Interviewer: The target is a HIT family hydrolase from Thermoproteus: MIIKKVDLFTVEPADRPLNSGHVIISSERPIDQLSDKELVELAKLIQELVGKMKRAYNPEGYNIVLWDNRIEMWPRWCGDISFNAFYGLKTTPQTAQMILETYK

The starting minibinder is: QVELPYPVYATDYGIILDIPDEVIPKGFVIAYYENDDIVVLNILEKDDDGEWQLVERVRVPYERN

In silico complex, binder last:
């Protein structure tokens, strides 16, 4: 399921979300190989997603994990949940379809 | 000399940003490993026209624990 595709970036809901609103941005090239212009476009894409996440979940902040060619992001509430970058850890289940509908 | 508006953590699971809602629309950092000892921070800010610009790139050492 693809939420959005911009340049070399593809946005999809996480298959097994760590929290409500967990999305994944996949890049065709590793993040450390992006040009300055591509980094600006990534920042714009992330900020667009943050805007939708803020509207849908009204979080206190955002966790963003960057590694290799992936950027994962989800909303957080300070003091309620301590998020680590562990994949497969379930806290509050939400299907990929539910996430897709939130970000349309 | 650059001070970050929020914490950046280098971990075995990648670079983790934990960004307060009030901070994220003003400035943003895209970070990645350059090697086992160095993280590159790309600092982006909105200009007066509301367009994101890469304003600084900083290389910082990090300790894995």
């Amino acid at each position: 399921m693809i939420i959005k595709k911009v340049d070399l970036f593809t946005v999809e809901p996480a298959d097994r979300p760590l929290n409500s609103g967990h999305v994944i941005i996949s890049s065709e090239r590793p993040i450390d190989q992006l040009s300055d212009k591509e980094l600006v476009e990534l920042a714009k894409l992330i900020q667009e997603l943050v805007g939708k996440m803020k509207r849908a979940y009204n979080p206190e902040g955002y966790n963003i994990v960057l590694w290799d060619n992936r950027i994962e992001m989800w909303p957080r509430w300070c003091g309620d949940i301590s998020f680590n970058a562990f994949y497969g850890l379930k806290t509050t289940p939400q299907t990929a379809q539910m996430i897709l509908e939130t970000y349309k | 000399q650059v001070e970050l508006p929020y914490p950046v953590y280098a971990t075995d699971y990648g670079i983790i940003l934990d960004i307060p809602d009030e901070v994220i629309p003003k400035g943003f950092v895209i970070a990645y490993y350059e090697n086992d000892d160095i993280v590159v921070l790309n600092i982006l800010e909105k200009d007066d026209d509301g367009e994101w610009q890469l304003v600084e790139r900083v290389r910082v050492p990090y300790e894995r624990n």

Designer: Every structure and outcome here is a computed prediction, with no binding measured.

Interviewer: The first trial is I to V at binder position 24, a loop residue that touches the target's V50 and Y62 and makes a backbone hydrogen bond with Q47. Verdict?

Designer: Predicted to be detrimental. Valine still touches V50 and Y62, but the Q47 bond goes. The shorter side chain may seat the loop less well.

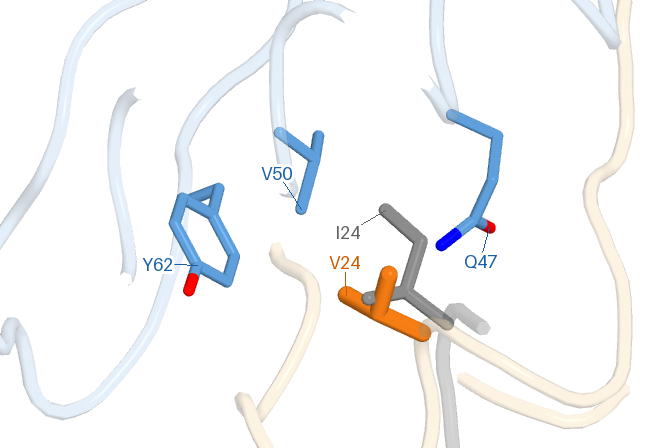
I to V at binder position 24 near Q47, V50 and Y62, with the old side chain gray, the new one orange and target residues blue. In every panel, a dashed line is a polar contact in that particular model; the discussion ignores those that don't recur across predictions.

Interviewer: The binder's R57 forms a salt bridge with the target's D36. What happens to binding with R to Q at position 57?

Designer: It gets much weaker in the prediction, with no reliable placement on the target. Neutral glutamine cannot form the salt bridge, which suggests that charge pair is an anchor.

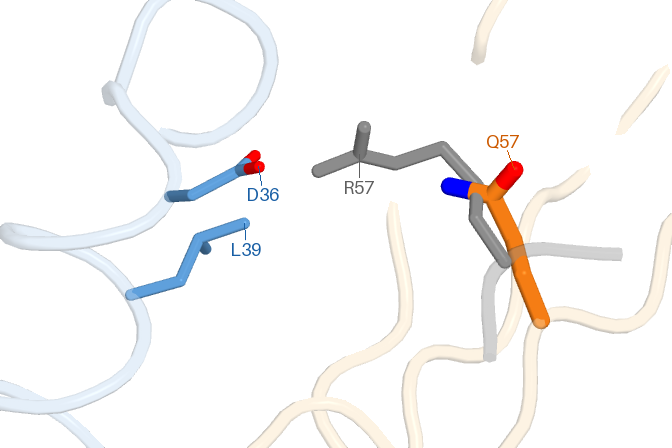
R to Q at position 57, overlaid on the earlier pose, with target D36 and L39.

Interviewer: The binder's D18 hydrogen-bonds to the target's N63 and forms a salt bridge with R76. Is D to L at position 18 a gain or a loss?

Designer: A predicted loss. The binder shifts, leucine meets the target's F83, and binder I19 gains contacts with Y62 and R76. These apparently don't make up for position 18 leaving N63 and R76.

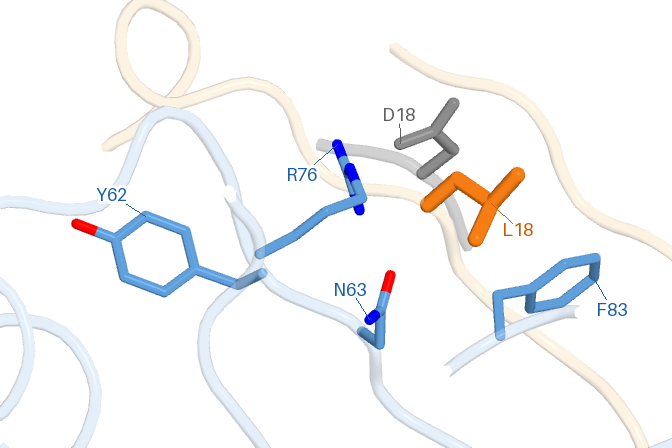
D to L at position 18, with target Y62, N63, R76 and F83.

Interviewer: The binder's W52 lies against the target's K44 and Q47. What happens when it carries W to S at position 52?

Designer: Predicted binding deteriorates. Serine hydrogen-bonds to Q47, and binder E51 gains a salt bridge with K44, but the broad ring surface is probably worth more.

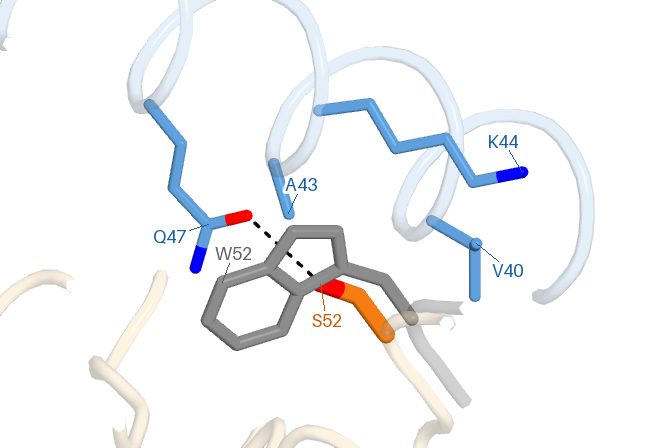
W to S at position 52, with target V40, A43, K44 and Q47.

Interviewer: The binder's I15 touches the target's L66, and their backbones hydrogen-bond. Up, down or flat for I to F at position 15?

Designer: Down, as modelled. Both interactions persist, but contact with the target's A43 passes from binder I30 to W52. The bulkier ring may disturb nearby packing.

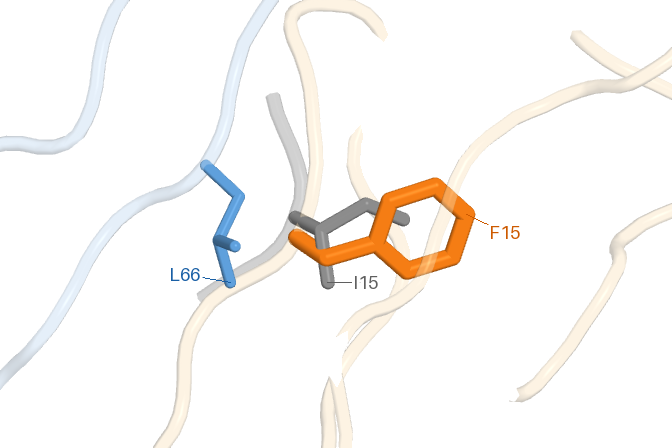
I to F at position 15, with target L66.

Interviewer: The binder's I30 sits against L39, L42 and A43 on a target helix. Verdict on I to L at position 30?

Designer: Detrimental, by prediction. Leucine touches the same residues, so the contacts don't explain it. Isoleucine's branching near the backbone may suit this strand better.

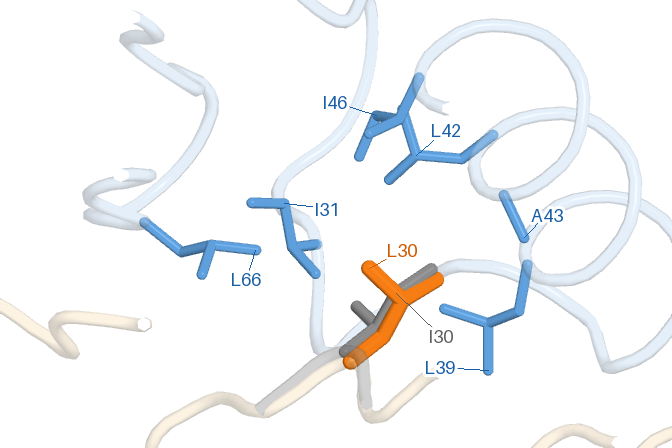
I to L at position 30, with target I31, L39, L42, A43, I46 and L66.

Interviewer: The binder's A31 only grazes the target's L66. What happens if we go with A to I at position 31?

Designer: Predicted binding gets far weaker, and the docking becomes uncertain. So faint a contact explains little; perhaps the binder's own fold lacks room for isoleucine.

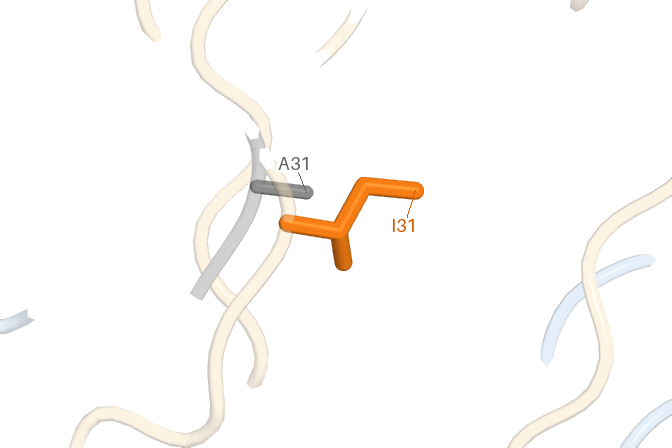
A to I at position 31, with no target residue close enough to draw.

Interviewer: The binder's L44 rests on the target's V40 and A43. Is L to R at position 44 a gain or a loss?

Designer: A large predicted loss, leaving no trustworthy binding arrangement. A charged group is probably unwelcome against this nonpolar patch.

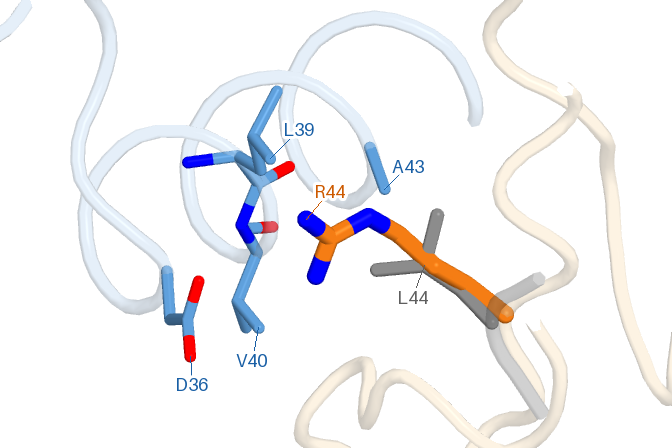
L to R at position 44, overlaid on the earlier pose, with target D36, L39, V40 and A43.

Interviewer: The binder's L17 pairs backbones with the target's I64 and touches I64 and L66. What happens when it carries L to F at position 17?

Designer: Binding is expected to deteriorate. Phenylalanine keeps those contacts, so the cause is unclear, though a rigid ring may fit less snugly.

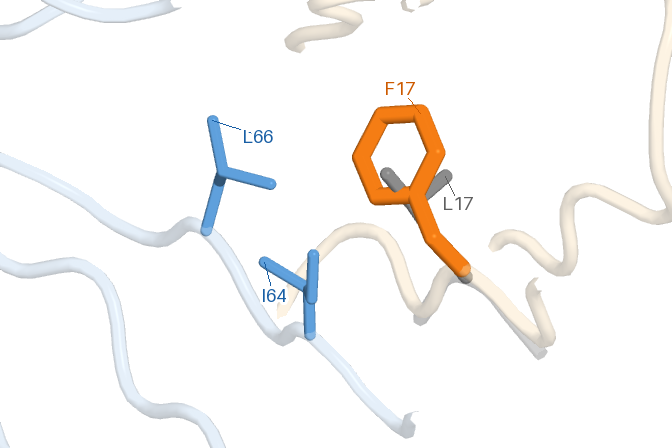
L to F at position 17, with target I64 and L66.

Interviewer: The binder's Y32 leans on the target's I31 and D32. Up, down or flat for Y to K at position 32?

Designer: Down, in the model. Lysine keeps both neighbors and adds a hydrogen bond to D32's backbone, but its thin chain probably covers them less well than a ring.

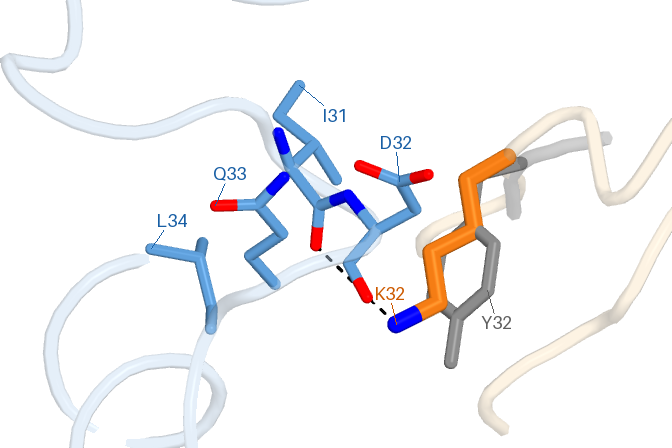
Y to K at position 32, with target I31, D32, Q33 and L34.

Interviewer: Back to the binder's D18, partner of the target's N63 and R76. Verdict on D to Y at position 18?

Designer: Neutral, as predicted, so aspartate stays. Tyrosine loses the hydrogen bond and salt bridge but lies against G61 and R76. Unlike leucine, it keeps touching R76, which may compensate.

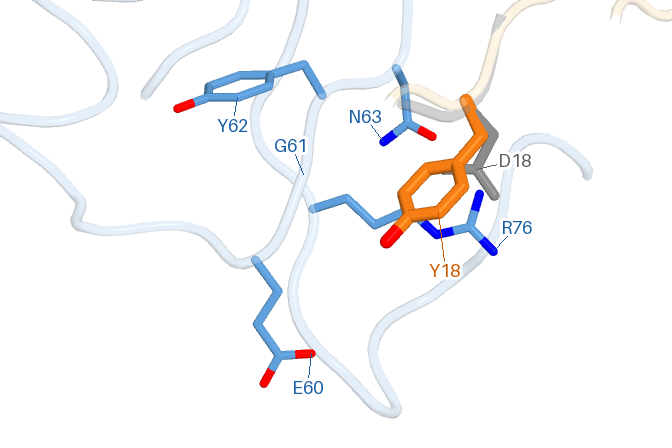
D to Y at position 18, with target E60, G61, Y62, N63 and R76.

Interviewer: The binder's loop residue D21 has a salt bridge with the target's K54, a hydrogen bond to Y62 and a backbone bond with E60. What happens with D to W at position 21?

Designer: Modelled binding gets weaker. Tryptophan spreads across K54, P59, E60, G61 and Y62 and keeps the backbone bond, while binder L17 gains one to N63. Losing the salt bridge and Y62 hydrogen bond likely outweighs this.

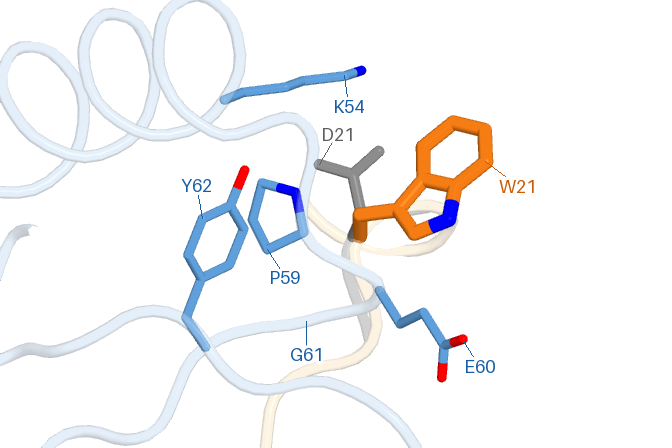
D to W at position 21, with target K54, P59, E60, G61 and Y62.

Interviewer: The binder's V60 has no lasting contact with the target. Is V to A at position 60 a gain or a loss?

Designer: A predicted gain, and this becomes the working design. Alanine makes no steady contact either, and binder D18 loses its packing against the target's R76. The contacts don't explain the benefit, which may arise within the binder's fold.

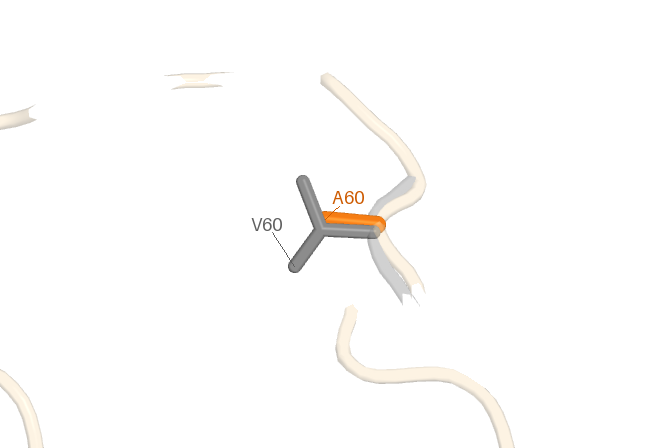
V to A at position 60, with the old binder overlaid on the new pose and no target residue close enough to draw.

Interviewer: With A60 in place, the binder's L44 still touches the target's V40 and A43. What happens when it carries L to G at position 44?

Designer: Predicted binding deteriorates. Glycine leaves the patch uncovered, which probably causes the accompanying shift in pose. Binder I19 and E51 gain contacts, but D18 and I24 lose their hydrogen bonds to the target's N63 and Q47.

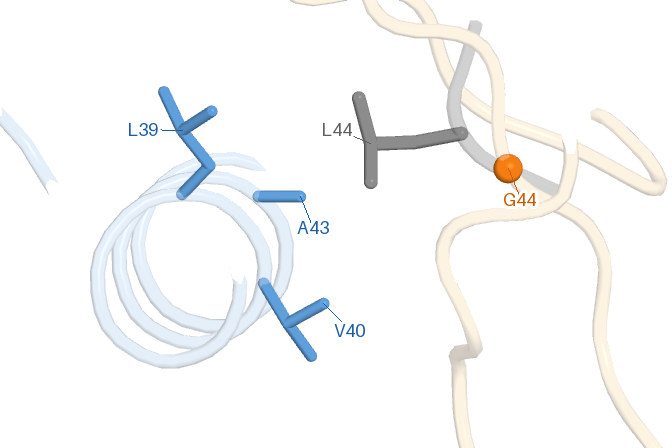
L to G at position 44, with target L39, V40 and A43.

Interviewer: The binder's Y33 just brushes the target's D32. Up, down or flat for Y to F at position 33?

Designer: Sharply down, by prediction. Phenylalanine also just brushes D32, but the binder shifts. Its D18 and I24 lose their bonds to the target's N63 and Q47, while I19 and W52 gain contacts. The missing hydroxyl may have supported the binder's own structure.

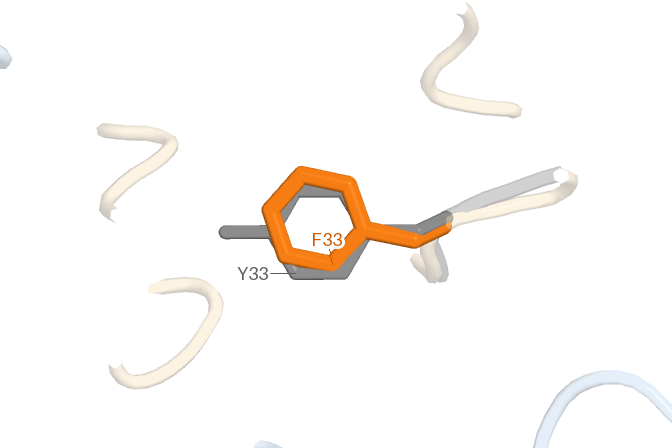
Y to F at position 33, with the old binder overlaid on the new pose and no target residue close enough to draw.

Interviewer: Again the binder's L44, against the target's V40 and A43. Verdict on L to M at position 44?

Designer: Predicted to be beneficial, so it joins A60 in the working design. Methionine keeps both contacts and reaches L39 too. Its flexible, nonpolar chain probably covers the patch without arginine's charge or the gap left by glycine.

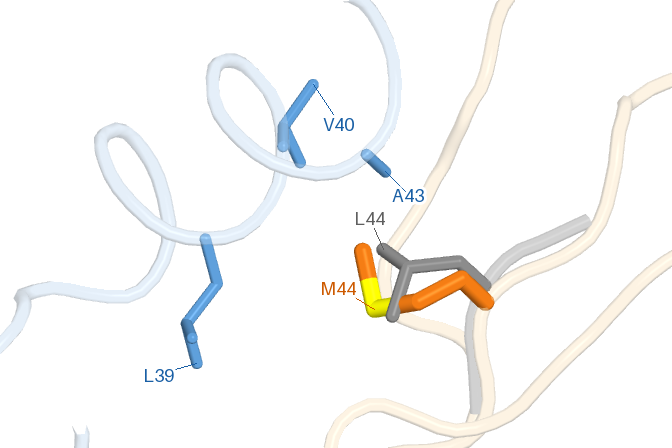
L to M at position 44, with target L39, V40 and A43.

Interviewer: The binder's L17 touches the target's I64 and L66, and its backbone now bonds to both N63 and I64. What happens with L to I at position 17?

Designer: Computed binding gets much weaker. Isoleucine keeps the I64 and L66 contacts but loses the N63 bond. The pose shifts, and the target's Q47 trades binder I24 and F28 for a hydrogen bond with W52. Taken with phenylalanine, this suggests the site is particular about shape.

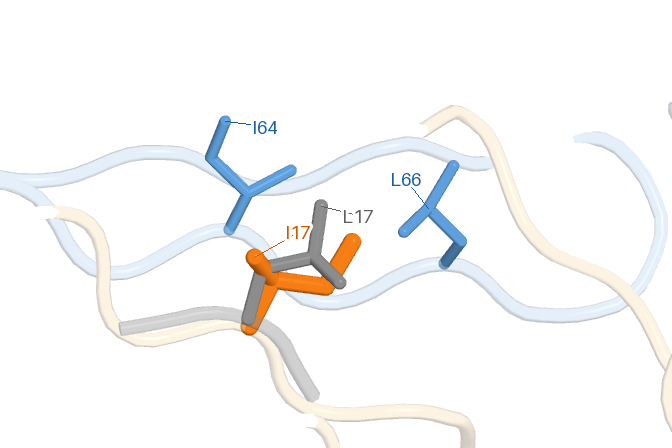
L to I at position 17, with target I64 and L66.

Interviewer: Which design comes out best?

Designer: The one carrying V to A at position 60 and L to M at position 44. It has a confidently modelled interface and is predicted to bind far better than the start: QVELPYPVYATDYGIILDIPDEVIPKGFVIAYYENDDIVVLNIMEKDDDGEWQLVERVRAPYERN

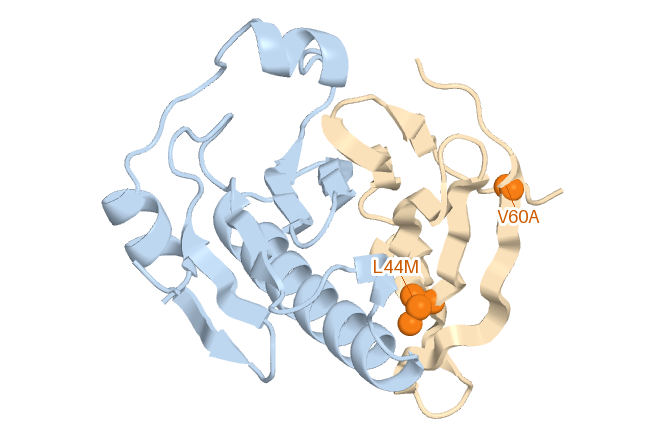
The final complex, with the target pale blue, the binder pale orange and the changed side chains as orange spheres.

Interviewer: What does this target want from a binder?

Designer: The predictions favor a strand, binder I15 to I19, that pairs with the target's Y62 to L66, with isoleucine at 15 and leucine at 17. They favor nonpolar cover for the target's helix from L39 to V50, supplied by binder I24, F28, I30, M44 and W52, with Y32 against the target's I31 and D32.

The favored charge pairs are binder R57 with target D36 and binder D21 with target K54. Facing the target's R76, binder position 18 takes aspartate or tyrosine about equally well.

The predictions argue against charge or glycine at binder position 44, shrinking 24 or 52, and assuming that similar side chains are interchangeable. Positions with little or no target contact matter too: the modelled preference is for alanine at 31 and 60 and tyrosine at 33.